# Side-chain replacements in a minibinder against glyoxylate carboligase

The binder covers a surface of bacterial glyoxylate carboligase made largely of loops and helices, where exposed backbone and hydrophobic patches lie among charged side chains. All structures and binding effects described here are inferred by computation, not observed in experiments.

Target sequence: MARMRAIEAAVEILKKEGISVAFGVPGAAINPLYAAMKKSGGIDHILARHVEGASHMAEGYTRSQNGNIGVCIGTSGPAGTDMITGLYSASADSIPILCITGQAPVGKLHKEDFQAVDIEAIATPVTKMARTILEAGQLPGIFQKAFWEMRSGRPGPVLLDLPFDVQMTEIEFDIDLYQPLIPCNLRQHGPRPYAH

Starting binder, 78 residues: MNDLFKKYFKSEEEAMEFYADSYKFFIERVEYAKKHPSPLDMKYARDQFSELKEYAKFFGVPLEDVIEAYEKEEAEEQ

Computed backbone of the complex, before any changes:
């Protein structure tokens, strides 16, 4: 087991789940993800004009080739609410996309200091899964479940909301022990990829 | 910069790089908005700057120090 920031583990998981490109809009709340992607390499970031546009780019990426899952990145909750239309569109057409948002530190989620938006509650009706990750140690399992949700049954979108302090907290993690619940195959992606 | 940064960053230098990068993203947004003027693009630039100020305030980092760190990094990249 190596110690790393939880967001660094998230980047390793994204790569092992087959992610090589992400679309997004940086900002302070999600900058730890950007720093981790830069440090690790292997994921090309494509800058979007705004978060809604990034969600549509992610959907288009998923549609362009079997096995693709588009990733949309946005910063804190007010900017992230622009994703909702894109999540609805993806959900209606059974298109898996992963939306990742930055969020206020956990201790500030219900405080007026950061004007935190409850993006989990807002996204729940338009996703297969929406989750604010409240403890860093839970992050690898929640990411694993997210990829299962996007690929299993009727495919569909997922939103993961990452508090700044959760991103920066060190956890024990070994990517060699991480196993995708549904194996990635970049040459194949149908309505039920890898059934069973 | 206050002592809260020590909870999240390995050093003052790492924290300042975080803020310099955030300021860089804001500048890139402003430059895009100048090239393609629209109220929407200006709104997104303002939103990114507001977020940066909120985090700088949370850690007690004067904004002029963030700008100085950004300018130093840009000079080193040439």
């Amino acid at each position: 087991m190596a110690r790393m920031r939880a967001i660094e583990a998230a980047v390793e998981i994204l790569k092992k789940e087959g992610i090589s490109v992400a679309f997004g809009v940086p900002g302070a709340a999600i900058n730890p993800l950007y720093a981790a992607m830069k440090k690790s390499g292997g994921i090309d970031h494509i800058l979007a004009r705004h978060v809604e546009g990034a969600s549509h780019m992610a959907e288009g990426y998923t549609r362009s080739q079997n096995g693709n899952i588009g990733v949309c990145i946005g910063t804190s909750g007010p900017a992230g609410t622009d994703m909702i239309t894109g999540l609805y569109s993806a959900s209606a057409d059974s298109i898996p996309i992963l939306c990742i948002t930055g969020q206020a530190p956990v201790g500030k989620l219900h405080k007026e200091d950061f004007q935190a938006v409850d993006i989990e509650a807002i996204a729940t009706p338009v996703t297969k899964m929406a989750r604010t990750i409240l403890e860093a140690g839970q992050l690898p399992g929640i990411f694993q479940k997210a990829f299962w949700e996007m690929r299993s049954g009727r495919p569909g979108p997922v939103l993961l909301d990452l508090p700044f302090d959760v991103q920066m907290t060190e956890i024990e993690f070994d990517i060699d022990l991480y196993q995708p619940l549904i194996p990635c195959n970049l040459r194949q992606h149908g309505p039920r990829p890898y059934a069973h | 910069m206050n002592d809260l940064f020590k909870k999240y960053f390995k050093s003052e230098e790492e924290a300042m790089e975080f803020y310099a990068d955030s300021y860089k993203f804001f500048i890139e947004r402003v430059e895009y908005a100048k090239k393609h003027p629209s109220p929407l693009d200006m709104k997104y630039a303002r939103d990114q700057f507001s977020e940066l100020k909120e985090y700088a305030k949370f850690f007690g980092v004067p904004l002029e120090d963030v700008i100085e760190a950004y300018e130093k990094e840009e000079a080193e990249e040439q």

Each step modifies the template, the best design so far. Residues belong to the binder unless marked as the target's.

Step 1. R29->E, in helix 2, raises predicted affinity. The arginine lies against target R49 and hydrogen-bonds to its backbone, whereas glutamate forms a salt bridge with it. Pairing opposite charges probably explains the gain, even though Y32 and D41 give up their polar bonds to that arginine. E29 enters the template.

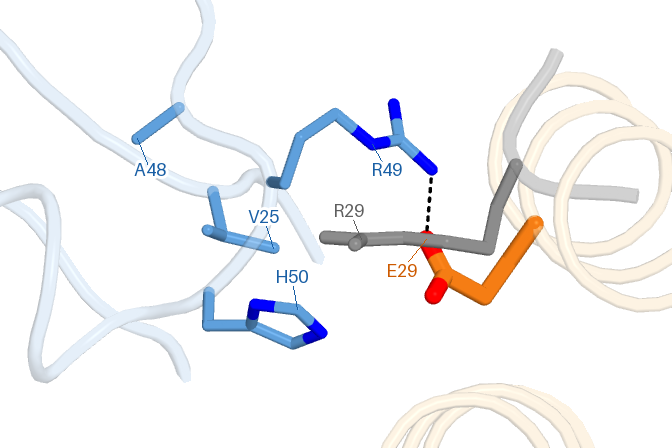
R29->E beside target R49 and H50, with the old side chain gray, the new one orange and target residues blue. These views use one predicted model apiece and draw its polar contacts as dashes; the description keeps to bonds found in a majority of the models.

Step 2. With Q48->R in helix 3, predicted binding is reduced. Glutamine hydrogen-bonds to the backbone of target P26, while arginine only grazes that loop. The longer side chain seems unable to reproduce the bond's geometry.

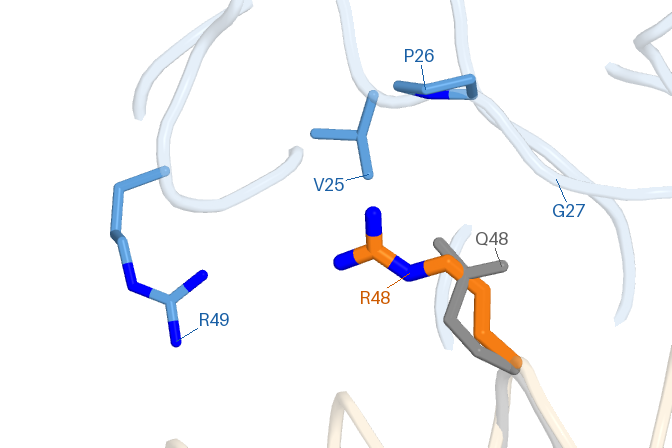
Q48->R near target V25, P26 and G27.

Step 3. Together, E14->Q, Y32->I and Q48->T lower predicted affinity. Neutral Q14 loses the salt bridge to target R5, and the shorter T48 loses the backbone bond to target P26. I32 still touches target R49. Either lost bond could matter, but their effects cannot be separated.

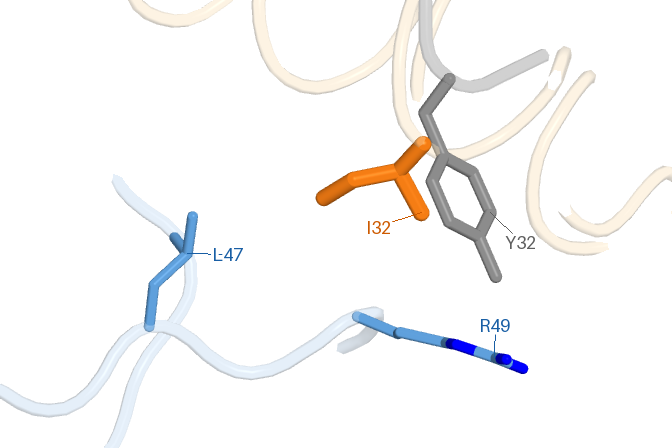
Y32->I beside target L47 and R49.

Step 4. The replacements F18->L, D21->E and Y55->E reduce predicted binding. L18 retains contact with target F164 but leaves target A28, N31 and P32, while E55 brings a charge against nonpolar target A28 and F164. Q48 and E51 also lose bonds to the target backbone. New salt bridges, including one from E21 to target K38, apparently do not compensate.

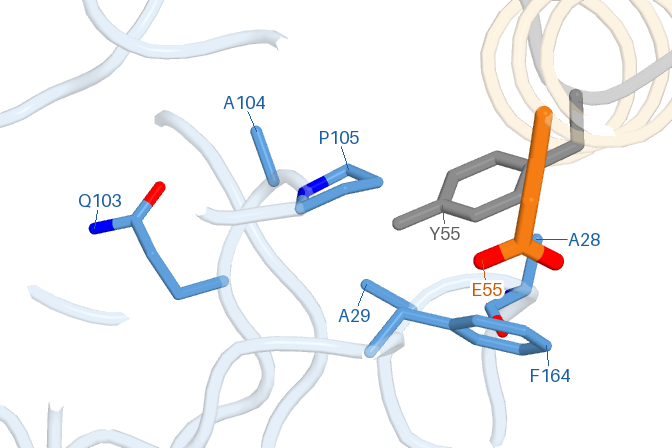
Y55->E among target A28, A29, P105 and F164.

Step 5. Predicted affinity is lower for Y32->L, in helix 2. Both side chains rest against target R49, but an aromatic ring may suit arginine's flat, charged end better. Neighboring contacts also shift, with D41 moving from target H50 to target R49.

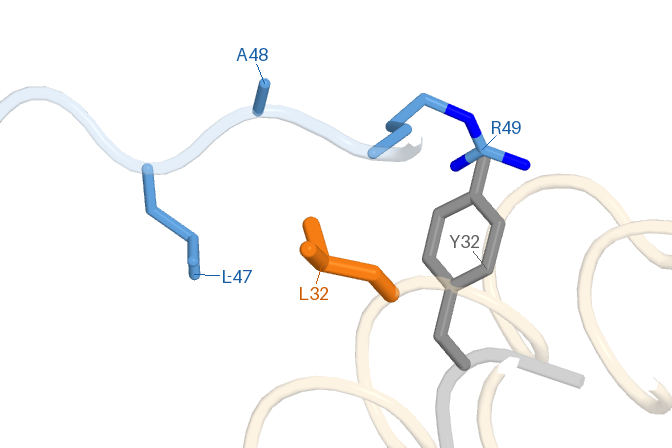
Y32->L next to target L47, A48 and R49.

Step 6. Pairing D41->E with Y55->H in helix 3 reduces predicted binding. E41 keeps the charge but loses the hydrogen bond to target H50, suggesting that length matters here. H55 touches the same residues as tyrosine, although its smaller, more polar ring may suit them less well.

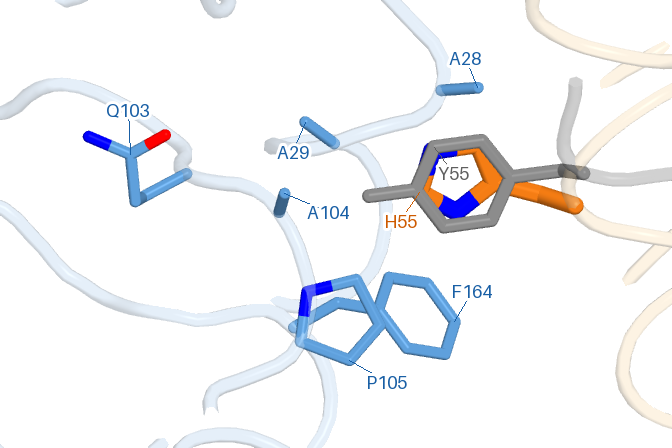
Y55->H among target A28, A29 and F164.

Step 7. E28->D, in helix 2, improves predicted binding. Glutamate has no lasting target contact, and aspartate only brushes target R49. F25 gains contact with target G27, but the contacts offer no clear explanation. The template now carries D28 and E29.

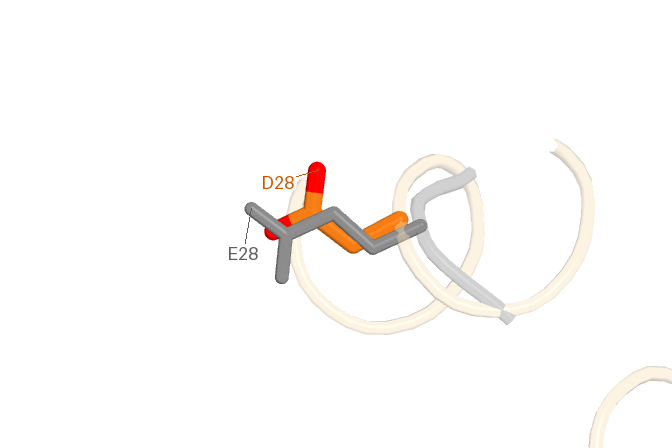
E28->D, with no target residue near enough to draw.

Step 8. Predicted affinity is far lower after E29->D, E51->I and E54->F. In helix 3, E51 hydrogen-bonds to the backbone of target A28, A29 and S76 and to the hydroxyls of target T75 and S76. Isoleucine can make none of these bonds. D29 also loses the salt bridge to target R49. Both losses plausibly contribute, despite F54 spreading onto target P105 and K108.

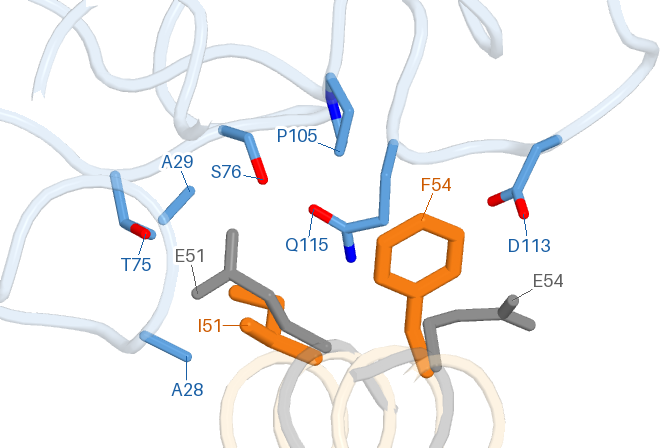
E51->I and E54->F near target A28, T75, S76, P105 and D113.

Step 9. Combining E14->D, E29->D and L40->M sharply reduces predicted binding. D14 still pairs with target R5, and M40 still touches target H50, but D29 no longer reaches target R49. That broken bridge is the likeliest cause, though F9, F18 and S22 also lose some packing.

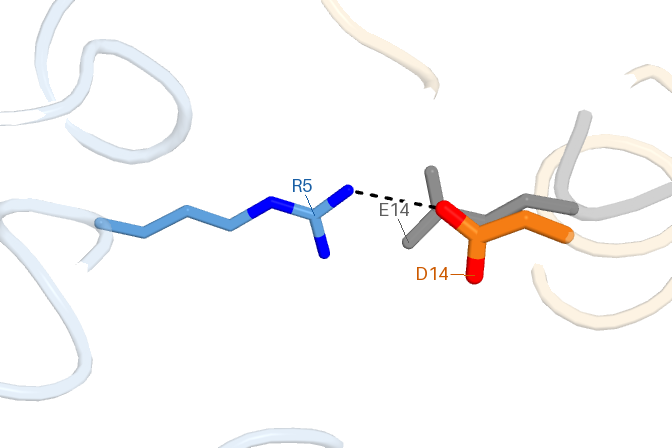
E14->D beside target R5.

Step 10. F25->D, Y44->W and E54->D give lower predicted affinity. D25 hydrogen-bonds to target N31 but gives up the ring that covers target G27. W44 trades hydrogen bonds to target V51 and D82 for nonpolar contacts, while D54 keeps the same partners. The cost may therefore lie at position 25 or 44.

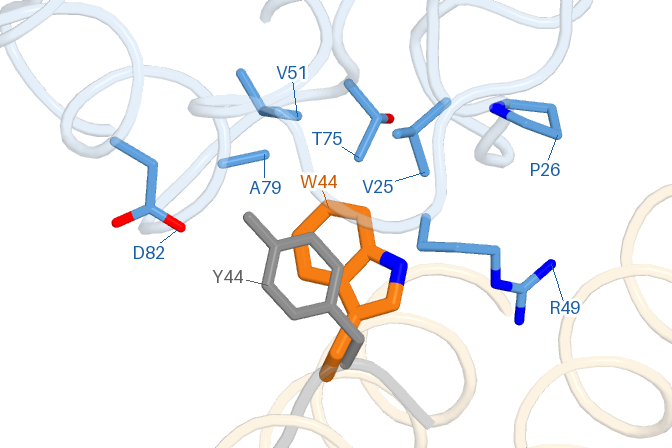
Y44->W among target V25, V51, A79 and D82.

Step 11. Restoring the original residue with E29->R reduces predicted binding. The salt bridge to target R49 reverts to packing and a backbone hydrogen bond. D41 pairs with that arginine again, but seems an inadequate substitute for E29, consistent with step 1.

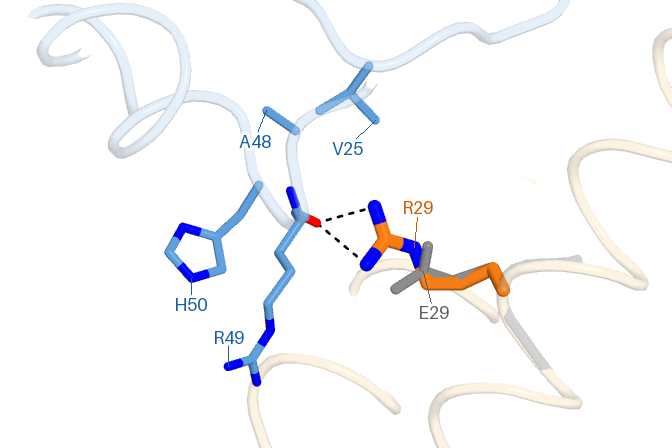
E29->R beside target R49 and H50.

Step 12. With K10->Y, Y55->F and A56->M, predicted affinity is higher. In the loop after helix 1, Y10 exchanges a salt bridge to target E170 for packing and a hydrogen bond, and stays against target R5. F55 keeps tyrosine's contacts, suggesting that the hydroxyl is dispensable. Position 56 has no stable target contact before or after. None can be credited alone, and all three join the template.

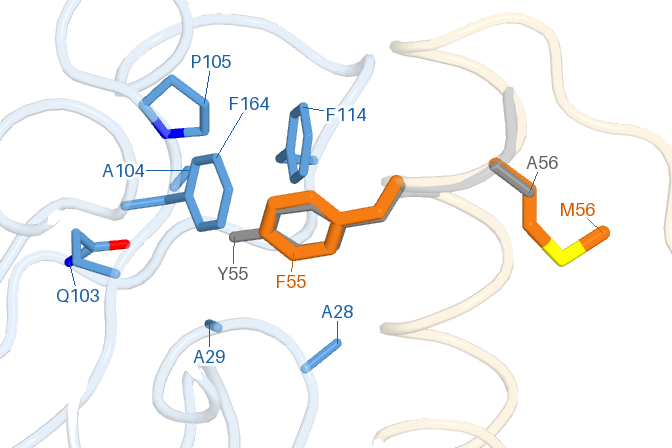
Y55->F and A56->M with target A28, A29, F114 and F164.

Step 13. The helix 3 replacements L40->R and Y44->E improve predicted binding. Where leucine simply touches target H50, arginine adds a hydrogen bond to it and a salt bridge to target E52. These gains plausibly outweigh the loss of tyrosine's bonds to target V51 and D82, although neither replacement is tested alone. Both are carried forward.

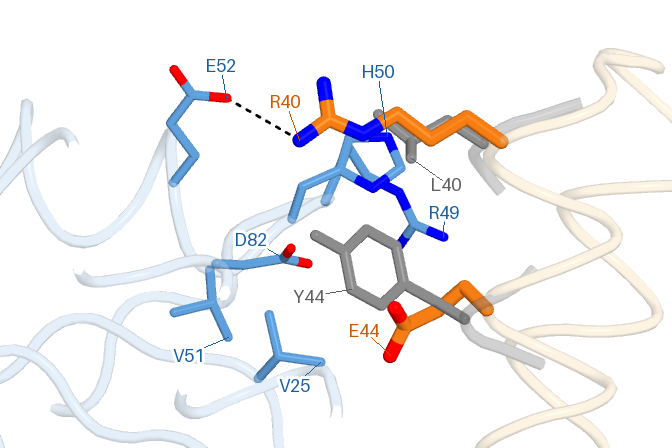
L40->R and Y44->E near target H50, V51, E52 and D82.

Step 14. S38->T, in the loop before helix 3, leaves predicted binding essentially unchanged. Neither side chain holds a contact with the target, so the extra methyl group probably has little to act on. The template keeps serine.

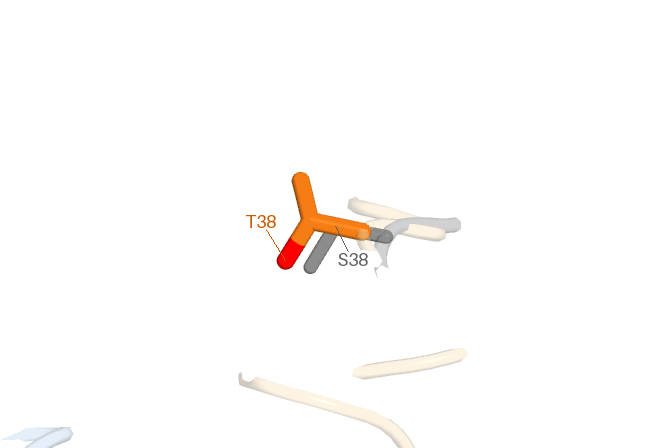
S38->T, with no target residue within drawing distance.

Step 15. Predicted affinity falls with E29->N, R40->M and S50->K. N29 offers target R49 a hydrogen bond in place of a salt bridge, and M40 loses the bonds to target H50 and E52. Position 50 gives up only a faint contact with target Q115. Removing the charge pairs is the likely cost.

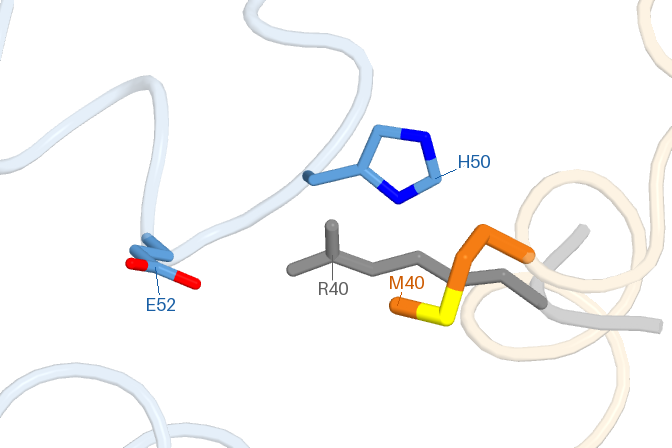
R40->M beside target H50 and E52.

Step 16. Y32->E with E51->H greatly reduces predicted binding. H51 touches target T75 but makes none of glutamate's hydrogen bonds, and E32 scarcely reaches target R49. The resemblance to step 8 points toward E51, although losing the ring at position 32 may contribute.

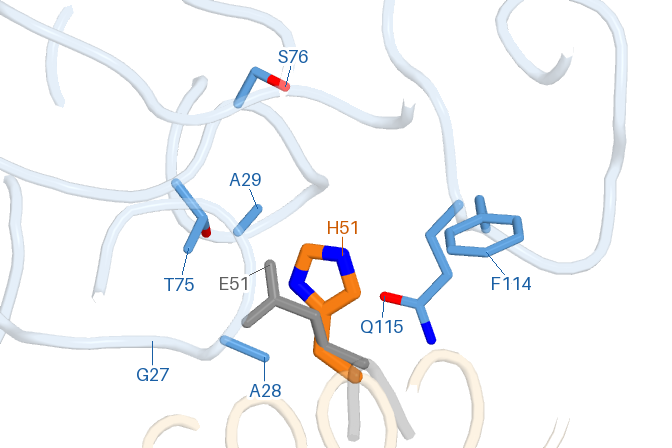
E51->H among target A28, A29, T75 and S76.

The best design is the template from step 13, carrying K10->Y, E28->D, R29->E, L40->R, Y44->E, Y55->F and A56->M. Its predicted affinity is far higher than the starting binder's, and its interface is modelled with confidence.

Final binder: MNDLFKKYFYSEEEAMEFYADSYKFFIDEVEYAKKHPSPRDMKEARDQFSELKEFMKFFGVPLEDVIEAYEKEEAEEQ

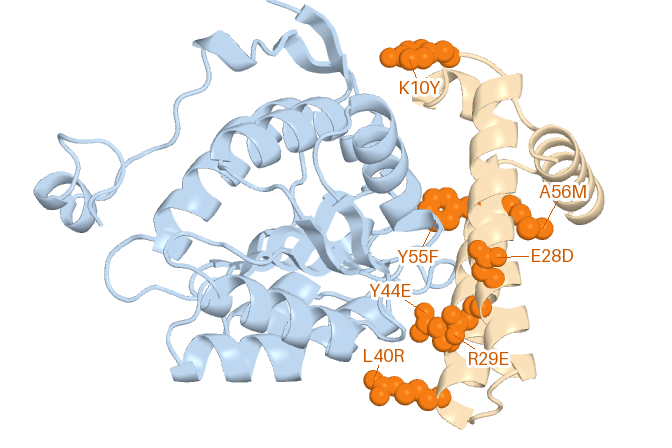
The final complex, with the target pale blue, the binder pale orange and side chains that differ from the start as orange spheres.

Against this target, the predictions favor polar side chains with suitable charge and reach: glutamate at 29 for target R49, glutamine at 48 for the backbone of target P26 and, judging from combined replacements, glutamate at 51 for the site around target T75 and S76. The favored design also has arginine at 40 facing target H50 and E52, and an acid at 14 facing target R5.

Around these bonds, the predictions favor aromatic packing: Y32 on target R49, Y10 on target R5 and E170, F25 on target P26 and G27, and F18 and F55 against target A28 and F164. They argue against shortening, neutralizing or reversing E29, putting arginine at 48 or making position 32 aliphatic. Designs that replace E51 or put acids at 25 or 55 also fare worse, though always alongside other changes.